# Fitting a helical minibinder to a fruit fly single domain protein

The surface that the binder covered was mostly a set of strands and their neighbouring loops, with aliphatic and aromatic side chains bordered by polar ones. It belonged to a single domain-containing protein from the obscura group of flies, and the 65-residue minibinder lay across it with its second and third helices.

Target sequence: MGFTPETEVSLNNYAHTAYPGRCVLDMEPSLVTLELGQGINLPNIPCVVLYCIGDGYGALHKCDHSKPPQSCRYGDFQKLDAAFPDCCQRKIICD

Starting binder: SKKRELLSIADQEIRVAEQLGDYGLANAFRKQRAYHAKMESEADMAWAIFLNSQILKKLEREAAQ

Structure prediction before any mutation:
């Protein structure tokens, strides 16, 4: 069993007038739209989820890797195929 | 039932958002609750409730300092 870091979340307005009621994320070169209650894993960023709460309000959930146990550091991700937050689990390297 | 328990937790999260004074968030949570009341997926509802709990935890930390 590895160590699971704390998580953090950012709230943002993802509303777009062309897509009422949806969250719209501009991920150049394409737009991603989410319905209320939908989440997606962001491409090329391990274990980061954008979740559409409703009314264009969205939450970006990620792992907080800034606080490893004292005198230790984080190693490899151990469960990248798991759903957030379990995908945040890291190996701990303590010298 | 499990669905009824999850809906009760969702209602509590709405109340916490209102207690924190974030009525926009409370309204968004209320719409999610109505959506989930129509759906059969307990796993999706539980996941949404967990994600919402992380949002509320952040807001509670910000309110405290």
């Amino acid at each position: 069993m590895g160590f699971t870091p704390e998580t953090e979340v950012s709230l943002n307005n993802y509303a777009h007038t062309a897509y009422p009621g949806r969250c719209v994320l501009d991920m150049e070169p394409s737009l991603v739209t989410l319905e209320l209650g939908q989440g997606i894993n962001l491409p090329n960023i391990p274990c980061v989820v954008l979740y559409c709460i409703g009314d264009g309000y969205g939450a970006l959930h990620k792992c907080d890797h800034s606080k490893p146990p004292q005198s230790c550091r984080y190693g490899d991700f151990q469960k990248l195929d798991a759903a957030f937050p379990d995908c945040c689990q890291r190996k701990i390297i303590c010298d | 039932s499990k669905k009824r328990e999850l809906l009760s937790i969702a209602d509590q999260e709405i109340r916490v958002a209102e207690q924190l004074g974030d009525y926009g968030l409370a309204n968004a949570f209320r719409k999610q609750r109505a959506y989930h009341a129509k759906m059969e997926s307990e796993a999706d509802m539980a996941w949404a409730i967990f994600l919402n709990s992380q949002i509320l935890k952040k807001l509670e930390r910000e309110a405290a300092q």

All structures and binding changes here were computed, and none was measured in the lab. Each step applied its replacements to the current lead, the best design up to that point.

## The two helices over the central strands

The first step, p.Gln32Met/p.Phe50Tyr/p.Leu51Lys, left the starting design as the far better predicted binder. Binder Gln32 had hydrogen-bonded to target Tyr51 and the backbone of Ile53, while binder Phe50 and Leu51 had rested against target Phe84. The variant could not be placed reliably. Methionine lacks glutamine's amide and lysine is costly to bury, but neither was tested alone.

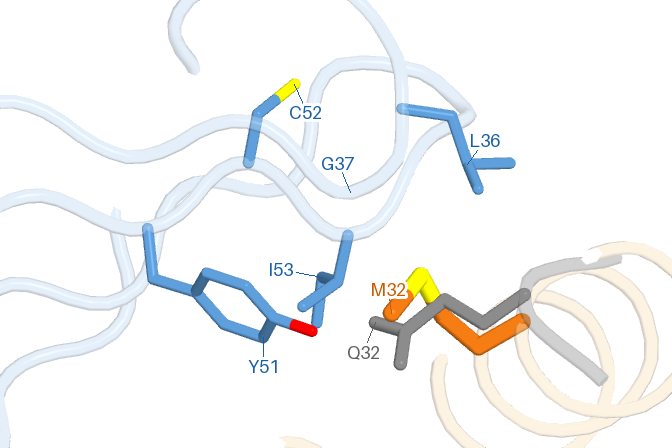
The p.Gln32Met replacement near target Leu36, Tyr51 and Ile53, with the old side chain gray, the new one orange and target residues blue. The close-ups each come from a single predicted structure, whose polar contacts are dashed; the text counts only contacts that most of the models share.

Predicted binding after p.Leu25His/p.Phe29Tyr/p.Lys58Gln was sharply reduced. Binder Leu25 and Phe29 had both covered target Ile53, and binder Lys58 had lain against target Val9. Again no trustworthy arrangement emerged. Polar groups crowding a hydrophobic isoleucine were a plausible cause.

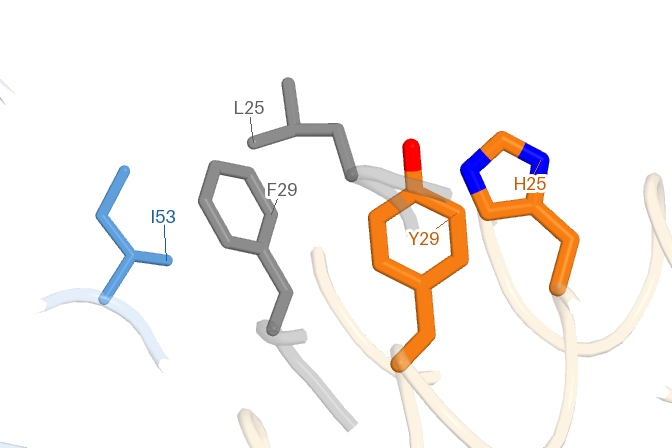
The p.Leu25His/p.Phe29Tyr replacements beside target Ile53, with the variant laid onto the earlier design's pose.

Upon p.Ala28Gly/p.Phe50His, the complex was predicted to form much less readily. Binder Ala28 had nestled against target Ile53 and Gly54, whereas glycine only grazed Ile53. Binder His50 kept little of phenylalanine's contact with target Phe84 and Pro85. Both replacements removed nonpolar surface, and glycine may also have loosened the helix.

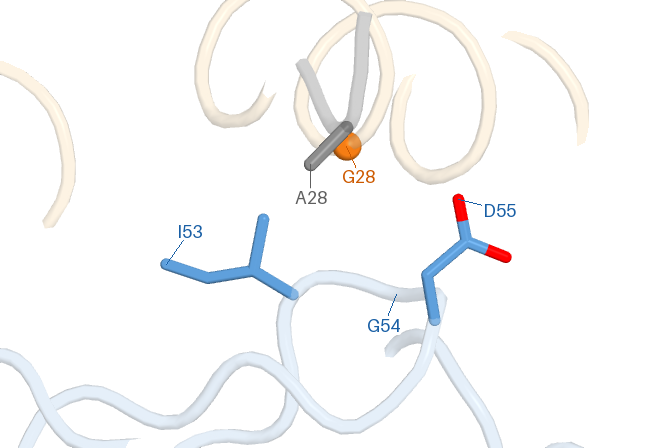
The p.Ala28Gly replacement beside target Ile53, Gly54 and Asp55.

With p.Leu25Trp/p.Ala48Met/p.Leu51Arg, the current lead was roughly matched as a predicted binder and stayed in place. Binder Trp25 reached beyond target Ile53 to Leu11 and Tyr57. However, binder Met48 lost alanine's contact with target Tyr51, and binder Arg51 kept target Tyr51 and His61 but lost Phe84. The gains and losses may have cancelled.

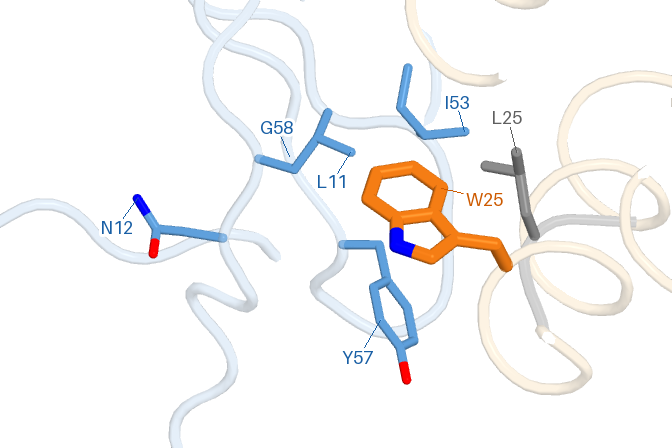
The p.Leu25Trp replacement among target Leu11, Ile53 and Tyr57.

Modelled binding after p.Ala48Leu/p.Leu59Tyr was reduced. Binder Leu48 met target Tyr51 as alanine had, and binder Tyr59 settled onto target Leu11, which leucine had only brushed. These contacts did not explain the decline.

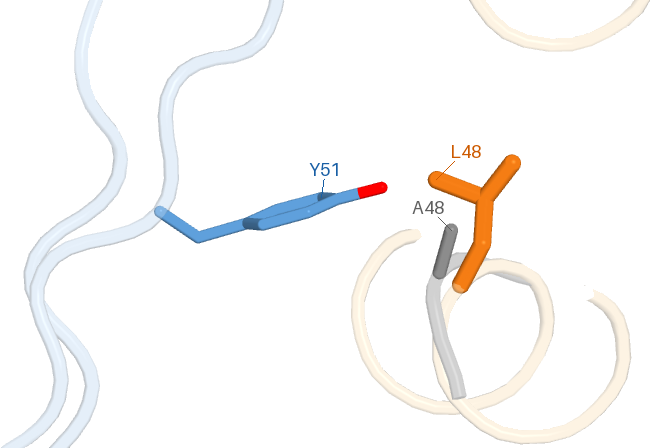
The p.Ala48Leu replacement next to target Tyr51.

## The rim around target Tyr57 and Leu11

Upon p.Leu25Tyr/p.Ala28Val, the complex was expected to form far less readily. Both original binder residues had touched target Ile53, and the variant found no dependable position. Since tryptophan had been accommodated at binder position 25, size there seemed an unlikely explanation. Branched valine may have crowded the close approach to target Gly54.

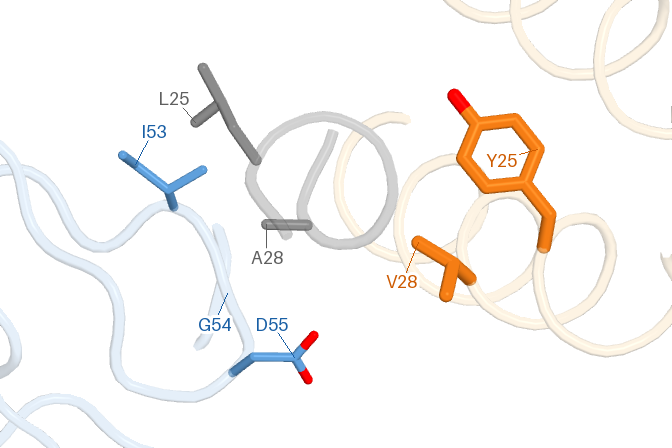
The p.Leu25Tyr/p.Ala28Val replacements near target Ile53, Gly54 and Asp55, with the variant laid onto the earlier design's pose.

The p.Asp22Pro/p.Phe29Leu/p.Tyr35Phe variant outperformed the current lead by a wide predicted margin and replaced it. In the binder's loop, Asp22 had hardly reached target Tyr57, but proline lay against both Tyr57 and Leu11. The backbone of binder Tyr23 also gained a hydrogen bond to target Tyr57. Binder Leu29 kept target Ile53 covered, while binder Phe35 drew back from target Leu36. The rim appeared better seated, though no single replacement could be credited.

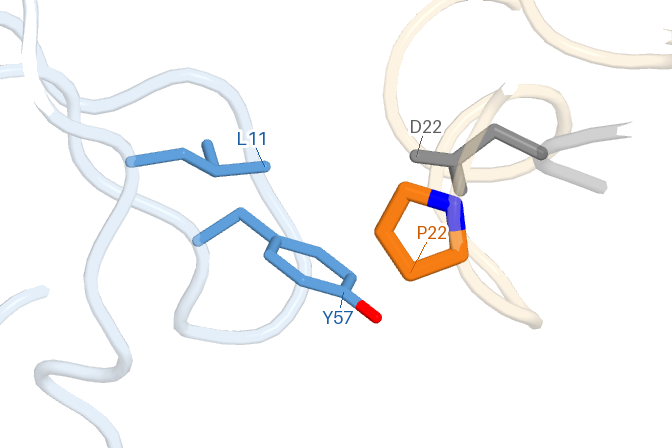
The p.Asp22Pro replacement beside target Leu11 and Tyr57.

Predicted binding after p.Ile55Leu/p.Lys58Gln was about unchanged, so neither replacement was kept. Binder Leu55 retained target Val9 and Leu11 but lost Ala59. Binder Gln58 stayed against target Val9 without lysine's hydrogen bond to its backbone, suggesting that this bond was dispensable.

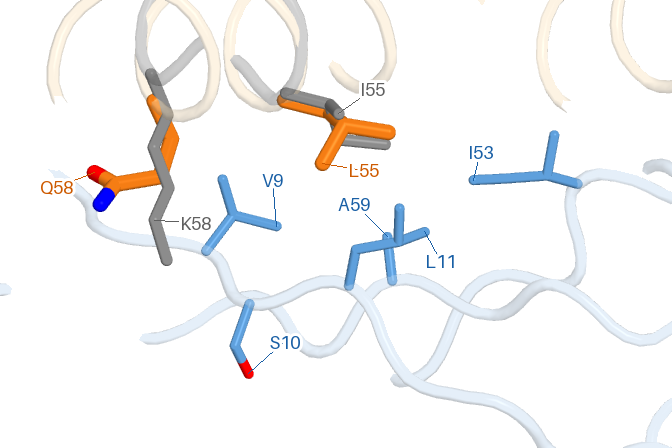
The p.Ile55Leu/p.Lys58Gln replacements near target Val9, Leu11 and Ala59.

Upon p.Tyr23Trp/p.Gly24Val, the complex was predicted to form much less readily. Binder Tyr23 had bonded to target Tyr57 through its backbone, with binder Gly24 just skimming the same residue. The variant's placement was too uncertain to interpret, although valine in place of glycine could have distorted the start of the second helix.

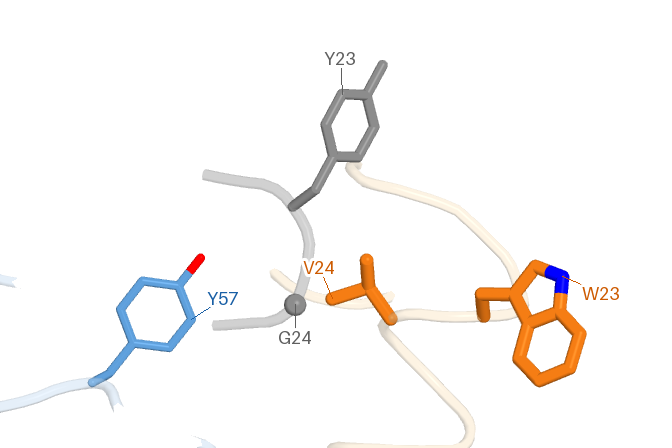
The p.Tyr23Trp/p.Gly24Val replacements near target Tyr57, with the variant laid onto the earlier design's pose.

## From target Leu36 across to Ile53

With p.Phe35Tyr/p.His36Phe, the current lead was overtaken as a predicted binder, and both replacements were carried forward. The restored binder Tyr35 lay against target Leu36 and Gly37. Binder Phe36 gave up histidine's hydrogen bond to target Tyr51 and scarcely touched it. Meanwhile, binder Ile55 gained target Tyr51, binder Lys58 and Leu59 gained target Leu11, and binder Pro22 lost its contacts. The benefit may have come from this wider resettling.

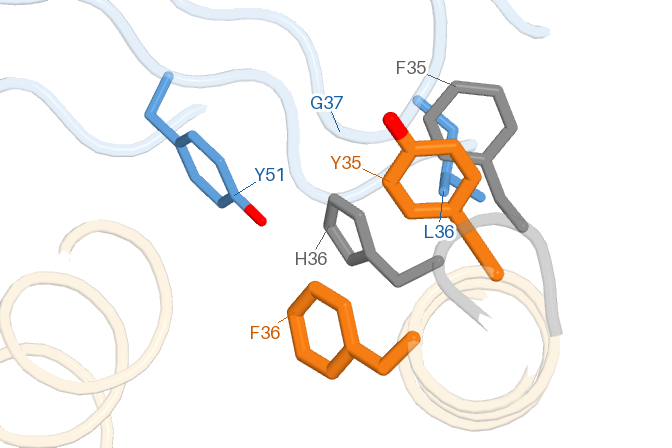
The p.Phe35Tyr/p.His36Phe replacements near target Leu36, Gly37 and Tyr51.

Computed binding after p.Leu25Phe/p.Lys58Met was essentially unchanged, and the current lead stood. Binder Phe25 added target Leu11 and Ile53 to leucine's contact with Tyr57, but binder Leu29 lost Ile53 and binder Met58 lost Leu11. The larger ring seemed mainly to redistribute the packing.

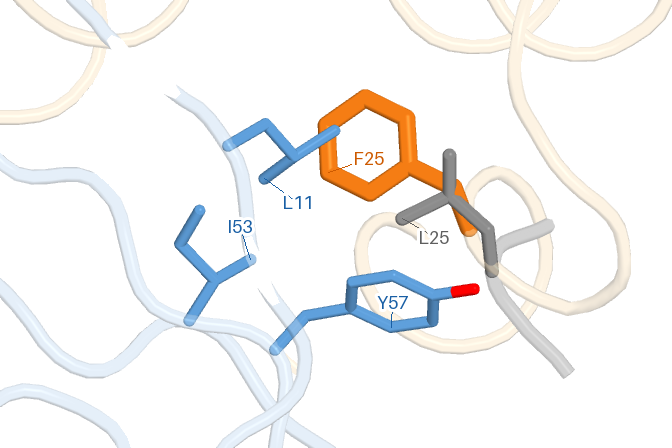
The p.Leu25Phe replacement among target Leu11, Ile53 and Tyr57.

Upon p.Leu25Trp/p.Gln32Ile/p.Phe36Val, the modelled complex formed far less readily. Binder Ile32 touched target Leu36, Tyr51 and Ile53 but could not supply glutamine's hydrogen bond to Tyr51. Binder Trp25 traded target Tyr57 for Leu11 and Ile53, and binder Val36 made no lasting contact. Binder Ala28 also lifted away from target Gly54 and Asp55, so the helix probably sat less snugly.

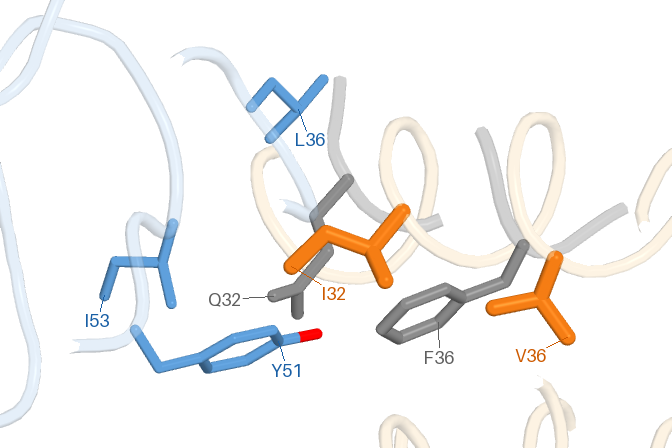
The p.Gln32Ile/p.Phe36Val replacements near target Leu36, Tyr51 and Ile53.

The p.Ala28Tyr/p.Leu29Met step left the current lead as the far stronger predicted binder. Binder Met29 covered target Ile53 as leucine had. Binder Tyr28 kept target Asp55 and reached Tyr57, but lost alanine's contact with Gly54. A glycine lets a helix approach closely, and a large ring presumably had no room there.

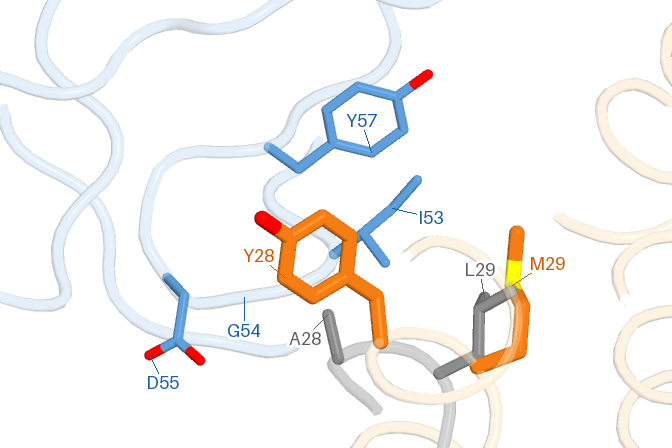
The p.Ala28Tyr/p.Leu29Met replacements beside target Ile53, Gly54, Asp55 and Tyr57.

## Target Tyr51 and its surroundings

Predicted binding after p.Pro22Asp/p.Asn52His was improved, and this variant became the current lead. Binder Asn52 had been only marginally in touch with target Tyr51, whereas histidine both rested against it and hydrogen-bonded to it, a pairing well suited to a polar aromatic ring. The restored binder Asp22 bonded to target Tyr57, where proline no longer held a contact. Binder Gln32 also gained a bond to the backbone of target Cys52. Either replacement, or both, could have been responsible.

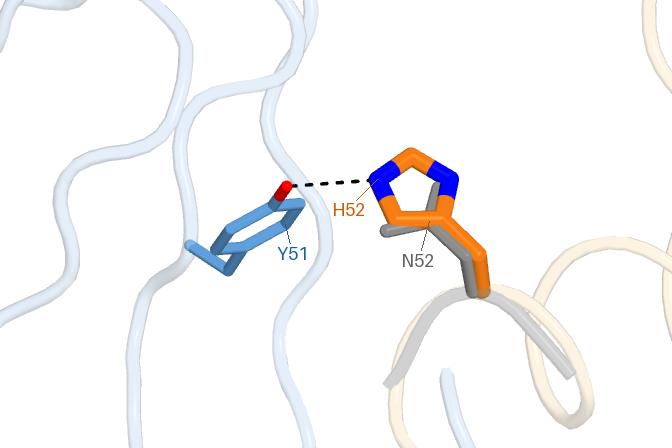
The p.Asn52His replacement next to target Tyr51.

Upon p.Tyr35Asn/p.Ile55Trp, the complex was expected to form less readily. Binder Asn35 still met target Leu36, though with a smaller, more polar side chain. Binder Trp55 kept target Ile53 but exchanged Tyr51 and Ala59 for Val9 and Leu11. Binder Gln32 also lost its packing against target Tyr51 and Ile53, hinting that the bulky indole disturbed the centre.

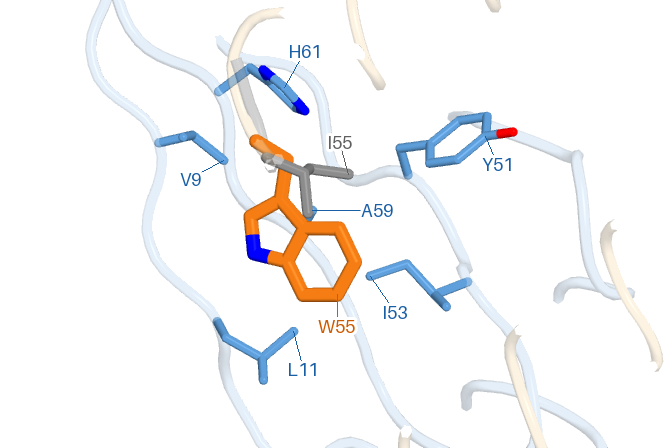
The p.Ile55Trp replacement among target Val9, Leu11, Tyr51, Ile53 and Ala59.

Against p.Lys31Arg/p.Gln32Arg, the current lead remained the better predicted binder. Binder Arg31 preserved the salt bridge to target Asp55. Binder Arg32 still hydrogen-bonded to target Tyr51, but no longer lay against it or bonded to the backbone of Cys52. Binder Trp47 also lost target Val49 and Tyr51. A long, charged side chain probably fitted this partly nonpolar site less well than glutamine.

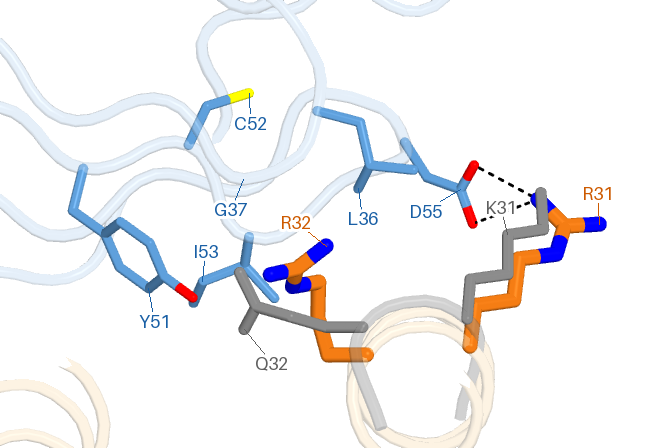
The p.Lys31Arg/p.Gln32Arg replacements near target Leu36, Tyr51, Cys52, Ile53 and Asp55.

Modelled binding after p.Asn27Leu/p.Ala28Phe was greatly reduced. Binder Leu27 lost asparagine's faint contact with target Asp55. Binder Phe28, like tyrosine before it, left target Gly54 for Tyr57, and the hydrogen bonds from binder Asp22 and the Leu25 backbone to that tyrosine disappeared. This again suggested too little space for a ring.

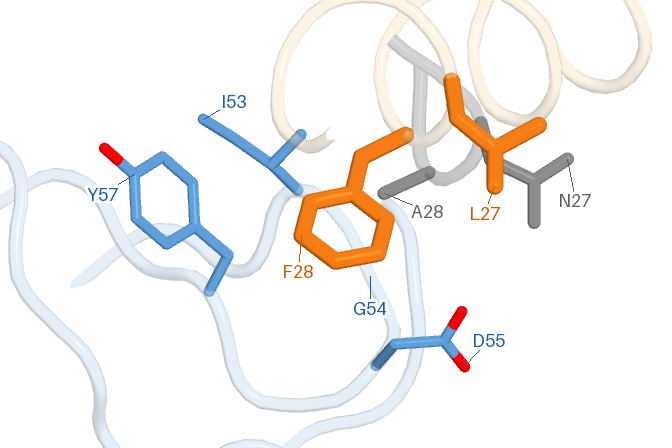
The p.Asn27Leu/p.Ala28Phe replacements beside target Gly54, Asp55 and Tyr57.

Upon p.Gly24Lys/p.Gln32Asn/p.His52Thr, the complex was predicted to form less readily. The shorter binder Asn32 kept its bond to target Tyr51 but missed Leu36 and the Cys52 backbone. Binder Thr52 lost histidine's hold on target Tyr51. Binder Lys24 leaned on target Tyr57, but the hydrogen bonds to that residue vanished. Any of these losses could have contributed.

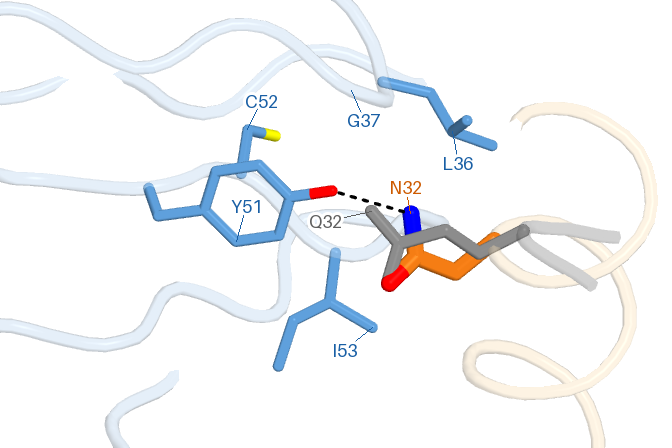
The p.Gln32Asn replacement near target Leu36, Tyr51, Cys52 and Ile53.

## The interface as a whole

The best design was the one produced by p.Pro22Asp/p.Asn52His. It had a confidently modelled interface and was predicted to bind far better than the start. Because binder positions 22 and 35 had reverted, its net change was p.Phe29Leu/p.His36Phe/p.Asn52His.

Final binder: SKKRELLSIADQEIRVAEQLGDYGLANALRKQRAYFAKMESEADMAWAIFLHSQILKKLEREAAQ

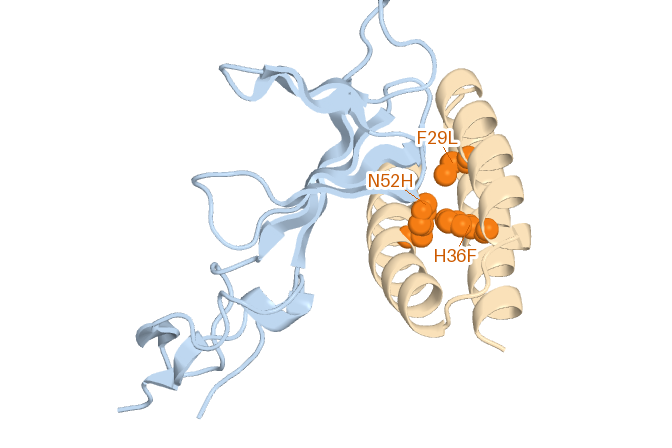
The whole final complex, with the target pale blue, the binder pale orange and the side chains that differ from the start as orange spheres.

The predictions favored a nonpolar cover over target Tyr51 and Ile53, built from binder Leu25, Leu29, Leu51 and Ile55, with well-placed polar partners. Binder Gln32 had the reach and the amide to bond to both target Tyr51 and the neighbouring backbone, and binder His52 offered that tyrosine a ring and another hydrogen bond. Binder position 28 seemed to need alanine, small enough to sit against target Gly54.

Around this centre, the favored design placed aromatic binder Trp47 and Phe50 at the target's Val49, Phe84 and Pro85 patch, and binder Tyr35 on target Leu36. It paired a positive charge at binder position 31 with target Asp55, and binder Asp22 with target Tyr57. Binder positions 25 and 58 tolerated some variation.

Although replacements were always tested in groups, the predictions argued against glycine or anything larger than alanine at binder position 28, against replacing binder Gln32, and against more polar rings at binder positions 25, 29 and 50. Extra bulk that merely reached more of the target brought no dependable predicted gain.